# Nanobody design against an Enterococcus TfoX C-terminal domain-containing protein

The starting design is a 122-residue nanobody (VHH), and the model finds no convincing way to seat it on the target, a TfoX C-terminal domain-containing protein from Enterococcus. All structures and binding effects described here are computed, not measured.

Target sequence, possibly one domain of the protein: MDFEGVPGIGPVTVEKLRKVGITSLEELEEIGSMNAFLMVREMVDKGACLSFLYGLEGAVQKKRSKELSISTKEKLRRFVQSLNQEQ

Starting nanobody: QVQLQESGGGLVQAGGSLRLSCAASGNGFSRYSMGWYRQAPGKEREFVAGISPVGRTNYADSVKGRFTISRDNAKNTVYLQMNSLKPEDTAVYYCAVLINYDWGPDAEIRYWGQGTQVTVSS

Structure prediction before any mutation:
Amino acid sequence: MDFEGVPGIGPVTVEKLRKVGITSLEELEEIGSMNAFLMVREMVDKGACLSFLYGLEGAVQKKRSKELSISTKEKLRRFVQSLNQEQ
Amino acid sequence: QVQLQESGGGLVQAGGSLRLSCAASGNGFSRYSMGWYRQAPGKEREFVAGISPVGRTNYADSVKGRFTISRDNAKNTVYLQMNSLKPEDTAVYYCAVLINYDWGPDAEIRYWGQGTQVTVSS
Repeated sequence: MDFEGVPGIGPVTVEKLRKVGITSLEELEEIGSMNAFLMVREMVDKGACLSFLYGLEGAVQKKRSKELSISTKEKLRRFVQSLNQEQ
Repeated sequence: QVQLQESGGGLVQAGGSLRLSCAASGNGFSRYSMGWYRQAPGKEREFVAGISPVGRTNYADSVKGRFTISRDNAKNTVYLQMNSLKPEDTAVYYCAVLINYDWGPDAEIRYWGQGTQVTVSS
């Protein structure tokens, strides 16, 4: 499994990523958490929320989402807020 | 690894139009955020326009309403339509692949193109 052993990436997340063509941690790292989140939210799950994005960024940084820096979490929160305001 | 090749630059009179193209080689084009940056002589490189994998766009205030970014994923190409050109638009224009969807001052660029010169005469 291309996401085997990745903290914060469960079977539901793997299936959503697969539906947008992201099938490995390497691909997620190349694309980035914010681009992956955009594709999932627009194409698969309009309800994708900030905690989902924290999980993706945690996987990219090889950390649990709770271990993400304050500055990283702020950047991701502002990103999601900007998307919500455009709807 | 992605290689970027810009085209469409040149000399144009103020008020005129140009269309820049950027062809990307390599895998995964449809899943990247793409952008255009420009650098005038003696100035820092600045953001012009960006487009996400899902087609969301963003523009520098100085070009809003005049420039349009678009992409064709089937051709692995991003475009910049530049209308109502002004002499202050004169610069080398660079195509870029962005790491993530991050247009801010801390944006990280994964790949740069070679650049194409745009010169707008008065």

Residues are numbered sequentially along each chain, not by an antibody scheme. Mutations are always in the nanobody, and each design is compared with the baseline, the best design up to that point.

## Design 1: R31K/Y32R

With R31K/Y32R in CDR1, predicted affinity increases greatly. The nanobody now settles into a defined pose. K31 lies against target G21, I31 and M39, hydrogen-bonds to the G21 backbone and forms a salt bridge with E27. R32 packs and pairs with target E30. Both long, positive side chains plausibly suit this acidic edge, though their contributions are not separated here. This becomes the baseline.

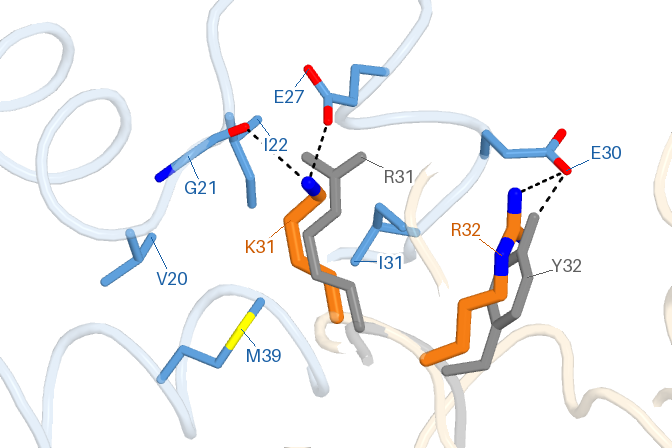
R31K/Y32R near target G21, E27, E30, I31 and M39, with old side chains gray, new ones orange and target residues blue. Throughout, dashed lines are the polar contacts of just the one model drawn; the description keeps to bonds found in a majority of the models.

## Design 2: S33G/Y101H

The S33G/Y101H design is predicted to bind worse. In CDR1, glycine gives up serine's hydrogen bond to target N35. In CDR3, Y101 rested on target L38 and F79, whereas the smaller, more polar histidine only grazes M34 and N35. Binder R56 and W103 pick up L38 and F79, apparently without making up the loss. Neither mutation is kept.

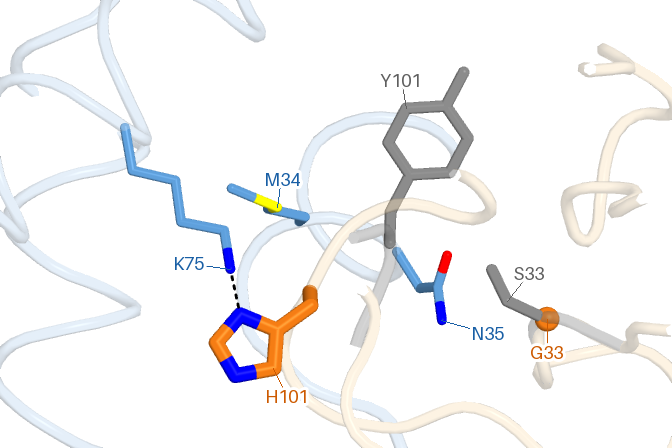
S33G/Y101H near target M34, N35 and K75, with the old binder laid onto the new pose.

## Design 3: N58G/N100D

N58G/N100D comes out ahead in the prediction. Position 58 in CDR2 has no steady target contact before or after. In CDR3, N100 already hydrogen-bonds to the backbone of target M34 and N35, and D100 extends this to target S33. These residues begin a helix, where exposed backbone NH groups welcome a carboxylate. That probably outweighs repulsion from nearby target E57, although N58G may also contribute. Both are carried forward.

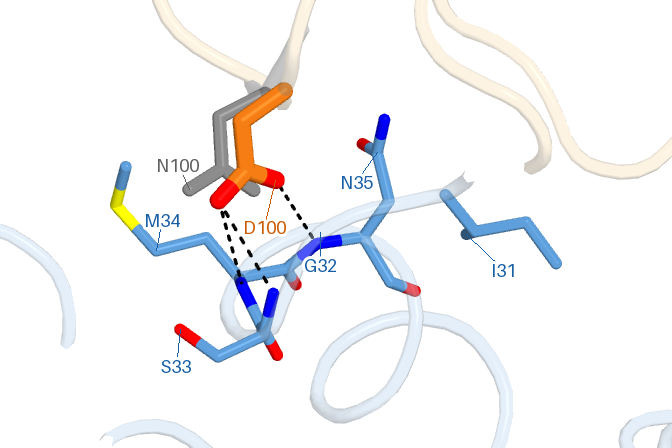
N100D beside target G32, S33, M34 and N35.

## Design 4: K31I/Y101E

K31I/Y101E is predicted to weaken binding severely, and no reliable pose remains. Isoleucine at binder position 31 lacks lysine's reach and its charge for target E27. Glutamate at 101 replaces a ring that covered hydrophobic target M34, L38 and F79 with a charge that is costly to bury. Either could be responsible, and the baseline stands.

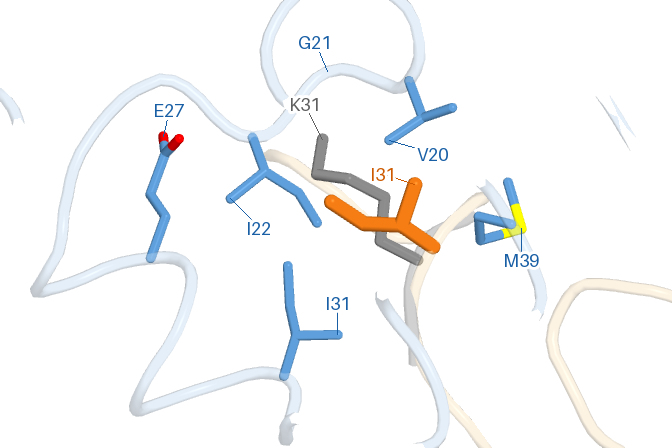
K31I with target G21, E27, I31 and M39.

## Design 5: V54F

The modelled interface improves with V54F in CDR2. Valine touched target L38, M39 and E42; phenylalanine keeps these and reaches M43, suggesting that the larger ring covers this mostly hydrophobic helix face more fully. Nearby, binder K31 gains packing on target I22 but loses its salt bridge to E27, so that bridge appears dispensable. F54 joins the baseline.

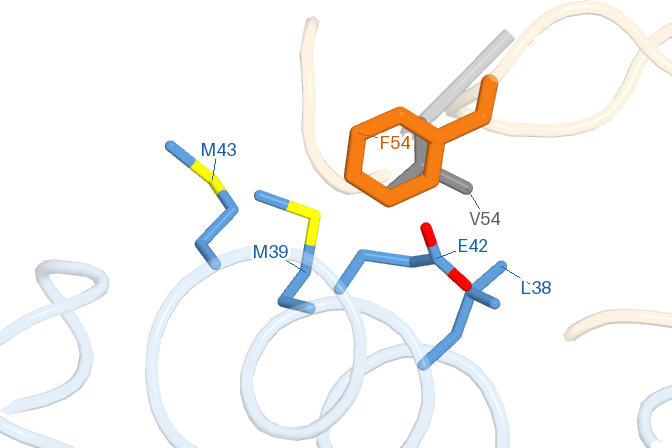
V54F against target L38, M39, E42 and M43.

## Design 6: F54I/D102E

For F54I/D102E, predicted affinity decreases. Isoleucine, like valine earlier, falls short of target M43. In CDR3, E102 packs on target M34 and K75, where aspartate only brushed M34, and binder K31 recovers its bridge to target E27. These gains do not rescue the design. Losing the ring is the likelier cause, though D102E is not tested alone. Both are discarded.

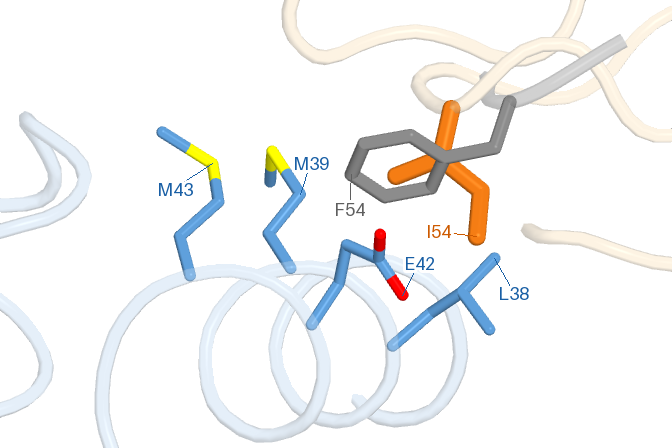
F54I against target L38, M39, E42 and M43.

## Design 7: D100F/Y111V

D100F/Y111V, both in CDR3, falls far behind in the prediction, and the model can no longer place the nanobody with confidence. Phenylalanine cannot accept the hydrogen bonds that aspartate took from the backbone of target S33, M34 and N35. Valine lacks the hydroxyl and ring that let Y111 bond to and lie against target E30. The blame cannot be divided, and neither is retained.

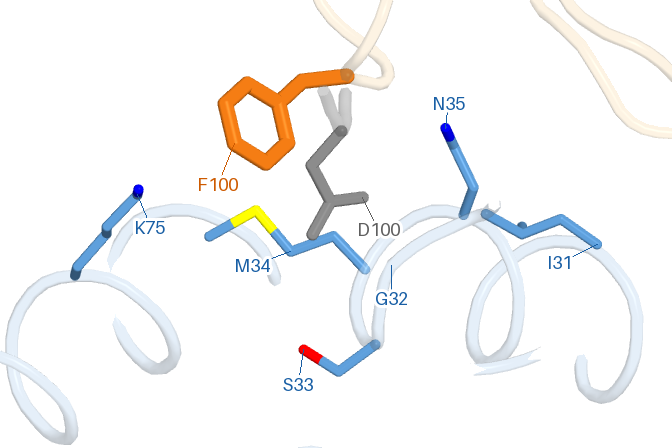
D100F near target G32, S33, M34 and N35.

## Design 8: R32N

With R32N, the modelled interface deteriorates sharply and the pose becomes uncertain. Arginine packed on target E30 and I31 and formed a salt bridge with E30. Asparagine is polar but short and neutral, so hydrogen-bonding ability alone seems insufficient here. R32 stays.

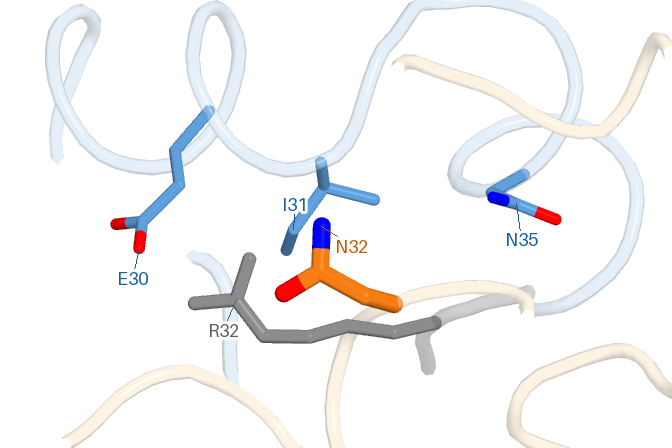
R32N near target E30, I31 and N35.

## Design 9: K31R/R32K

The swap K31R/R32K is predicted to bind much worse, leaving no dependable pose. Net charge is unchanged, so shape probably matters. Arginine's broad tip may fit poorly where lysine lay among target G21, I22, I31 and M39, or lysine may fail to reproduce arginine's grip on target E30. The baseline is unchanged.

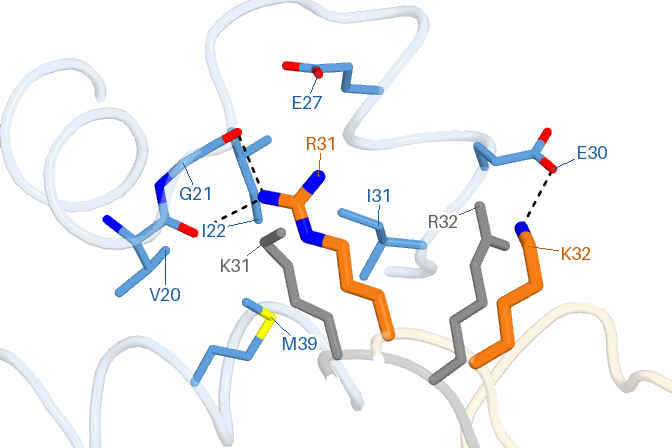
K31R/R32K with target G21, I22, E30, I31 and M39.

## Design 10: D100H/R110D

Predicted affinity decreases steeply for D100H/R110D, which has no well-defined placement. Histidine removes the carboxylate from the start of the target helix. In CDR3, R110 donated hydrogen bonds to the backbone of target E29 and E30 and paired with the E30 side chain; aspartate would instead bring negative charge to an acidic patch. Both changes look costly, and both are dropped.

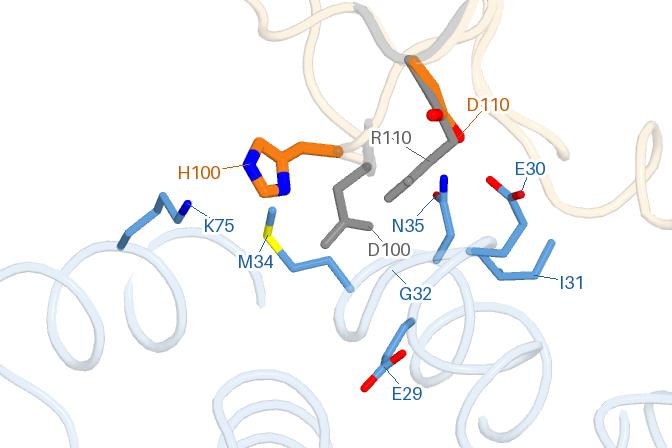
D100H/R110D near target E29, E30, M34 and N35, with the variant laid onto the earlier design's pose.

## Design 11: R110Y

On its own, R110Y is predicted to weaken binding greatly. The model loses confidence in the pose. Tyrosine is large and can donate a hydrogen bond, but it probably cannot replace a charged guanidinium group that engages both the backbone and the side chain around target E30. R110 remains.

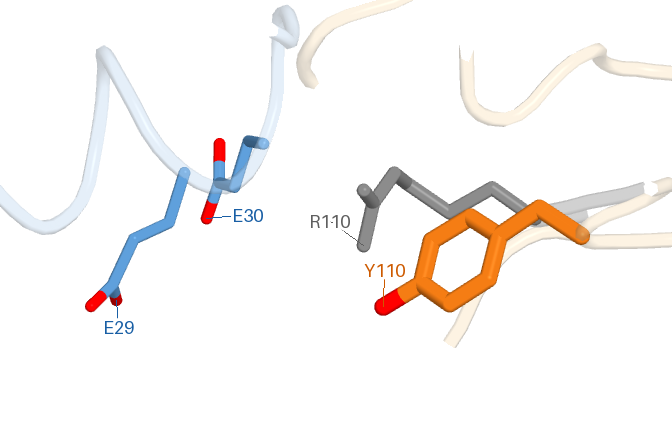
R110Y beside target E29 and E30.

## Design 12: G28V/K31L

G28V/K31L in CDR1 comes out far behind in the prediction, with no settled pose. Binder G28 only skimmed target I31, and valine could crowd that spot or restrict the loop's backbone. Leucine offers hydrophobic surface for the patch around target I22 and M39, but lacks lysine's length and charged tip. Either change may explain the result, and neither is adopted.

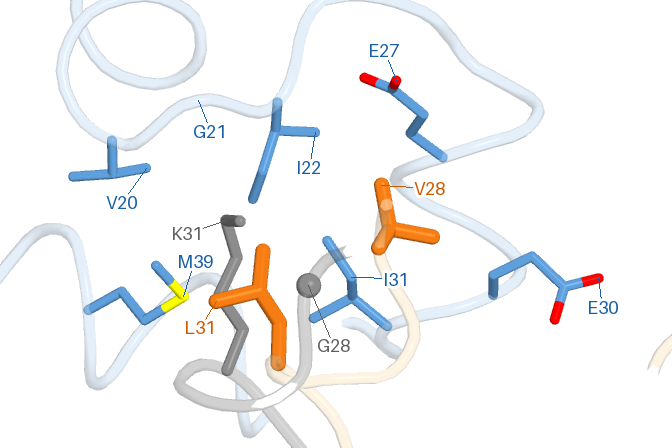
G28V/K31L near target G21, I22, I31 and M39.

## Design 13: R32Y

Restoring the original tyrosine with R32Y makes the modelled interface deteriorate drastically. No trustworthy pose survives, even with the other accepted mutations present. Bulk apparently cannot substitute for the salt bridge to target E30, which suggests that Y32R was essential to the gain in Design 1. The baseline keeps arginine.

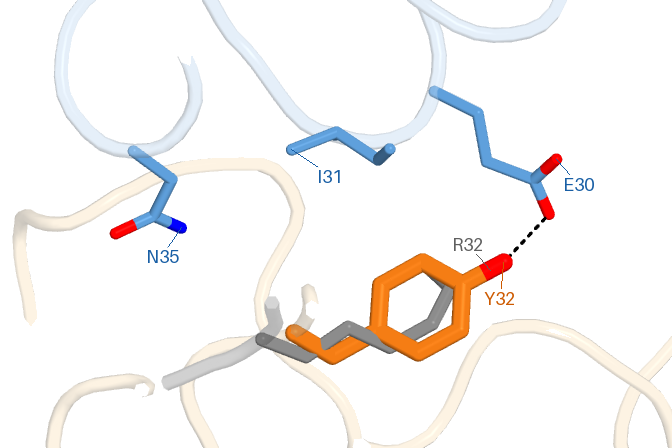
R32Y near target E30, I31 and N35.

## Design 14: P53Y

P53Y in CDR2 is predicted to bind far worse. Proline sat against target N35 and L38, yet the larger tyrosine makes no lasting contact. Binder K31 also loses its packing on target G21, I22 and M39, while R56 gains a salt bridge to target E42. The ring may not fit, or the loop may need proline's rigidity; either could shift the nanobody. P53 is retained.

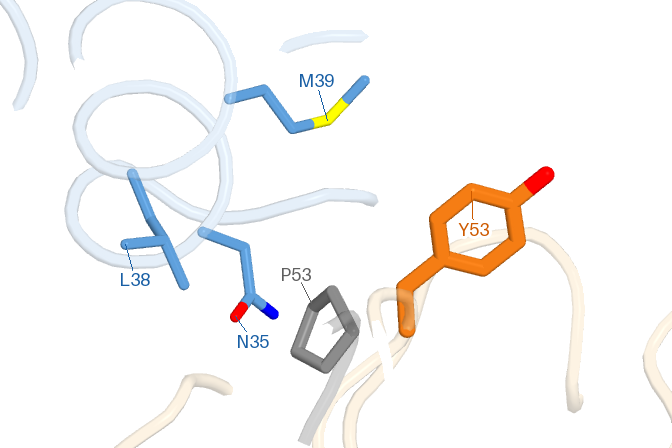
P53Y near target N35, L38 and M39.

## Design 15: I99V/I109V

With I99V/I109V in CDR3, predicted affinity increases. Position 99 only brushes target E30, I31 and G32 with either side chain, and position 109 has no steady contact in either design. The contacts do not explain the gain, though trimming these side chains might help the loop settle. Both valines enter the baseline.

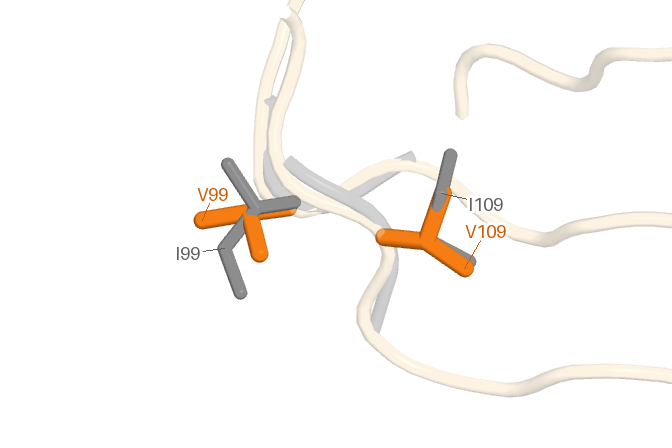
I99V/I109V, with no target residue close enough to be drawn.

## Design 16: S33H/V99I

S33H/V99I is predicted to weaken binding markedly, and the pose is again unresolved. Binder S33 hydrogen-bonded to target N35, and histidine may be too bulky for that space. Isoleucine at 99, at the rim of the interface, was compatible with a pose in earlier baselines, so S33H is the stronger suspect, though it is not isolated. Neither is kept.

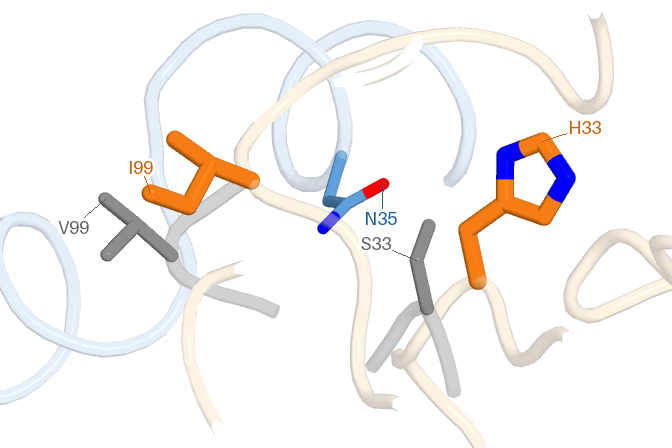
S33H/V99I near target N35.

## The final design

The best design overall is Design 15, which carries R31K/Y32R/V54F/N58G/I99V/N100D/I109V. It is predicted to bind far better than the start, with a confidently modelled interface.

Final sequence: QVQLQESGGGLVQAGGSLRLSCAASGNGFSKRSMGWYRQAPGKEREFVAGISPFGRTGYADSVKGRFTISRDNAKNTVYLQMNSLKPEDTAVYYCAVLVDYDWGPDAEVRYWGQGTQVTVSS

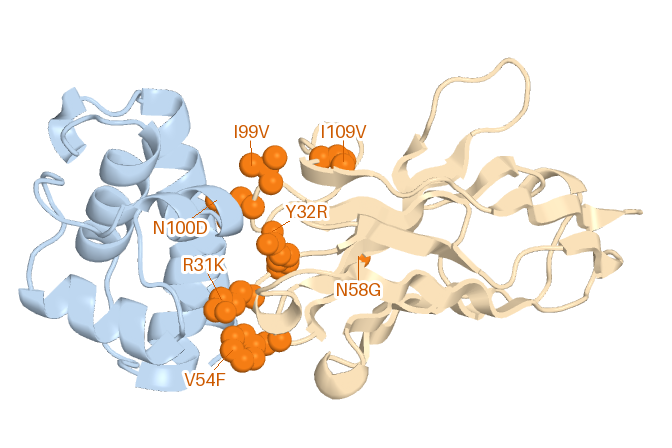
The whole final complex, with the target pale blue, the binder pale orange and side chains that differ from the start as orange spheres.

## What this target wants from a binder

At target E30, the predictions favor arginine at binder positions 32 and 110, supported by Y111. R32 supplies a salt bridge, and R110 holds the backbone of target E29 and E30. Each tested single replacement of either arginine is heavily penalized.

At the helix start formed by target S33, M34 and N35, they favor a small hydrogen-bond acceptor, with aspartate at binder 100 in the best design and serine at binder 33 bonding to target N35.

On the hydrophobic surface, they favor binder F54 reaching target M43, compact P53 against N35 and L38, and Y101 over M34, L38 and F79. Binder K31 lies along target G21, I22, I31 and M39, and R56 adds a salt bridge to target E86. Support for positions 31, 33, 100, 101 and 111 comes only from paired mutations and is less certain.

The predictions argue against neutral or acidic replacements for the arginines facing target E30, bulky rings at binder 33, 53 or 100, and smaller side chains at 54 or 101. They also warn against assuming that lysine and arginine are interchangeable, or that an added salt bridge means a better interface.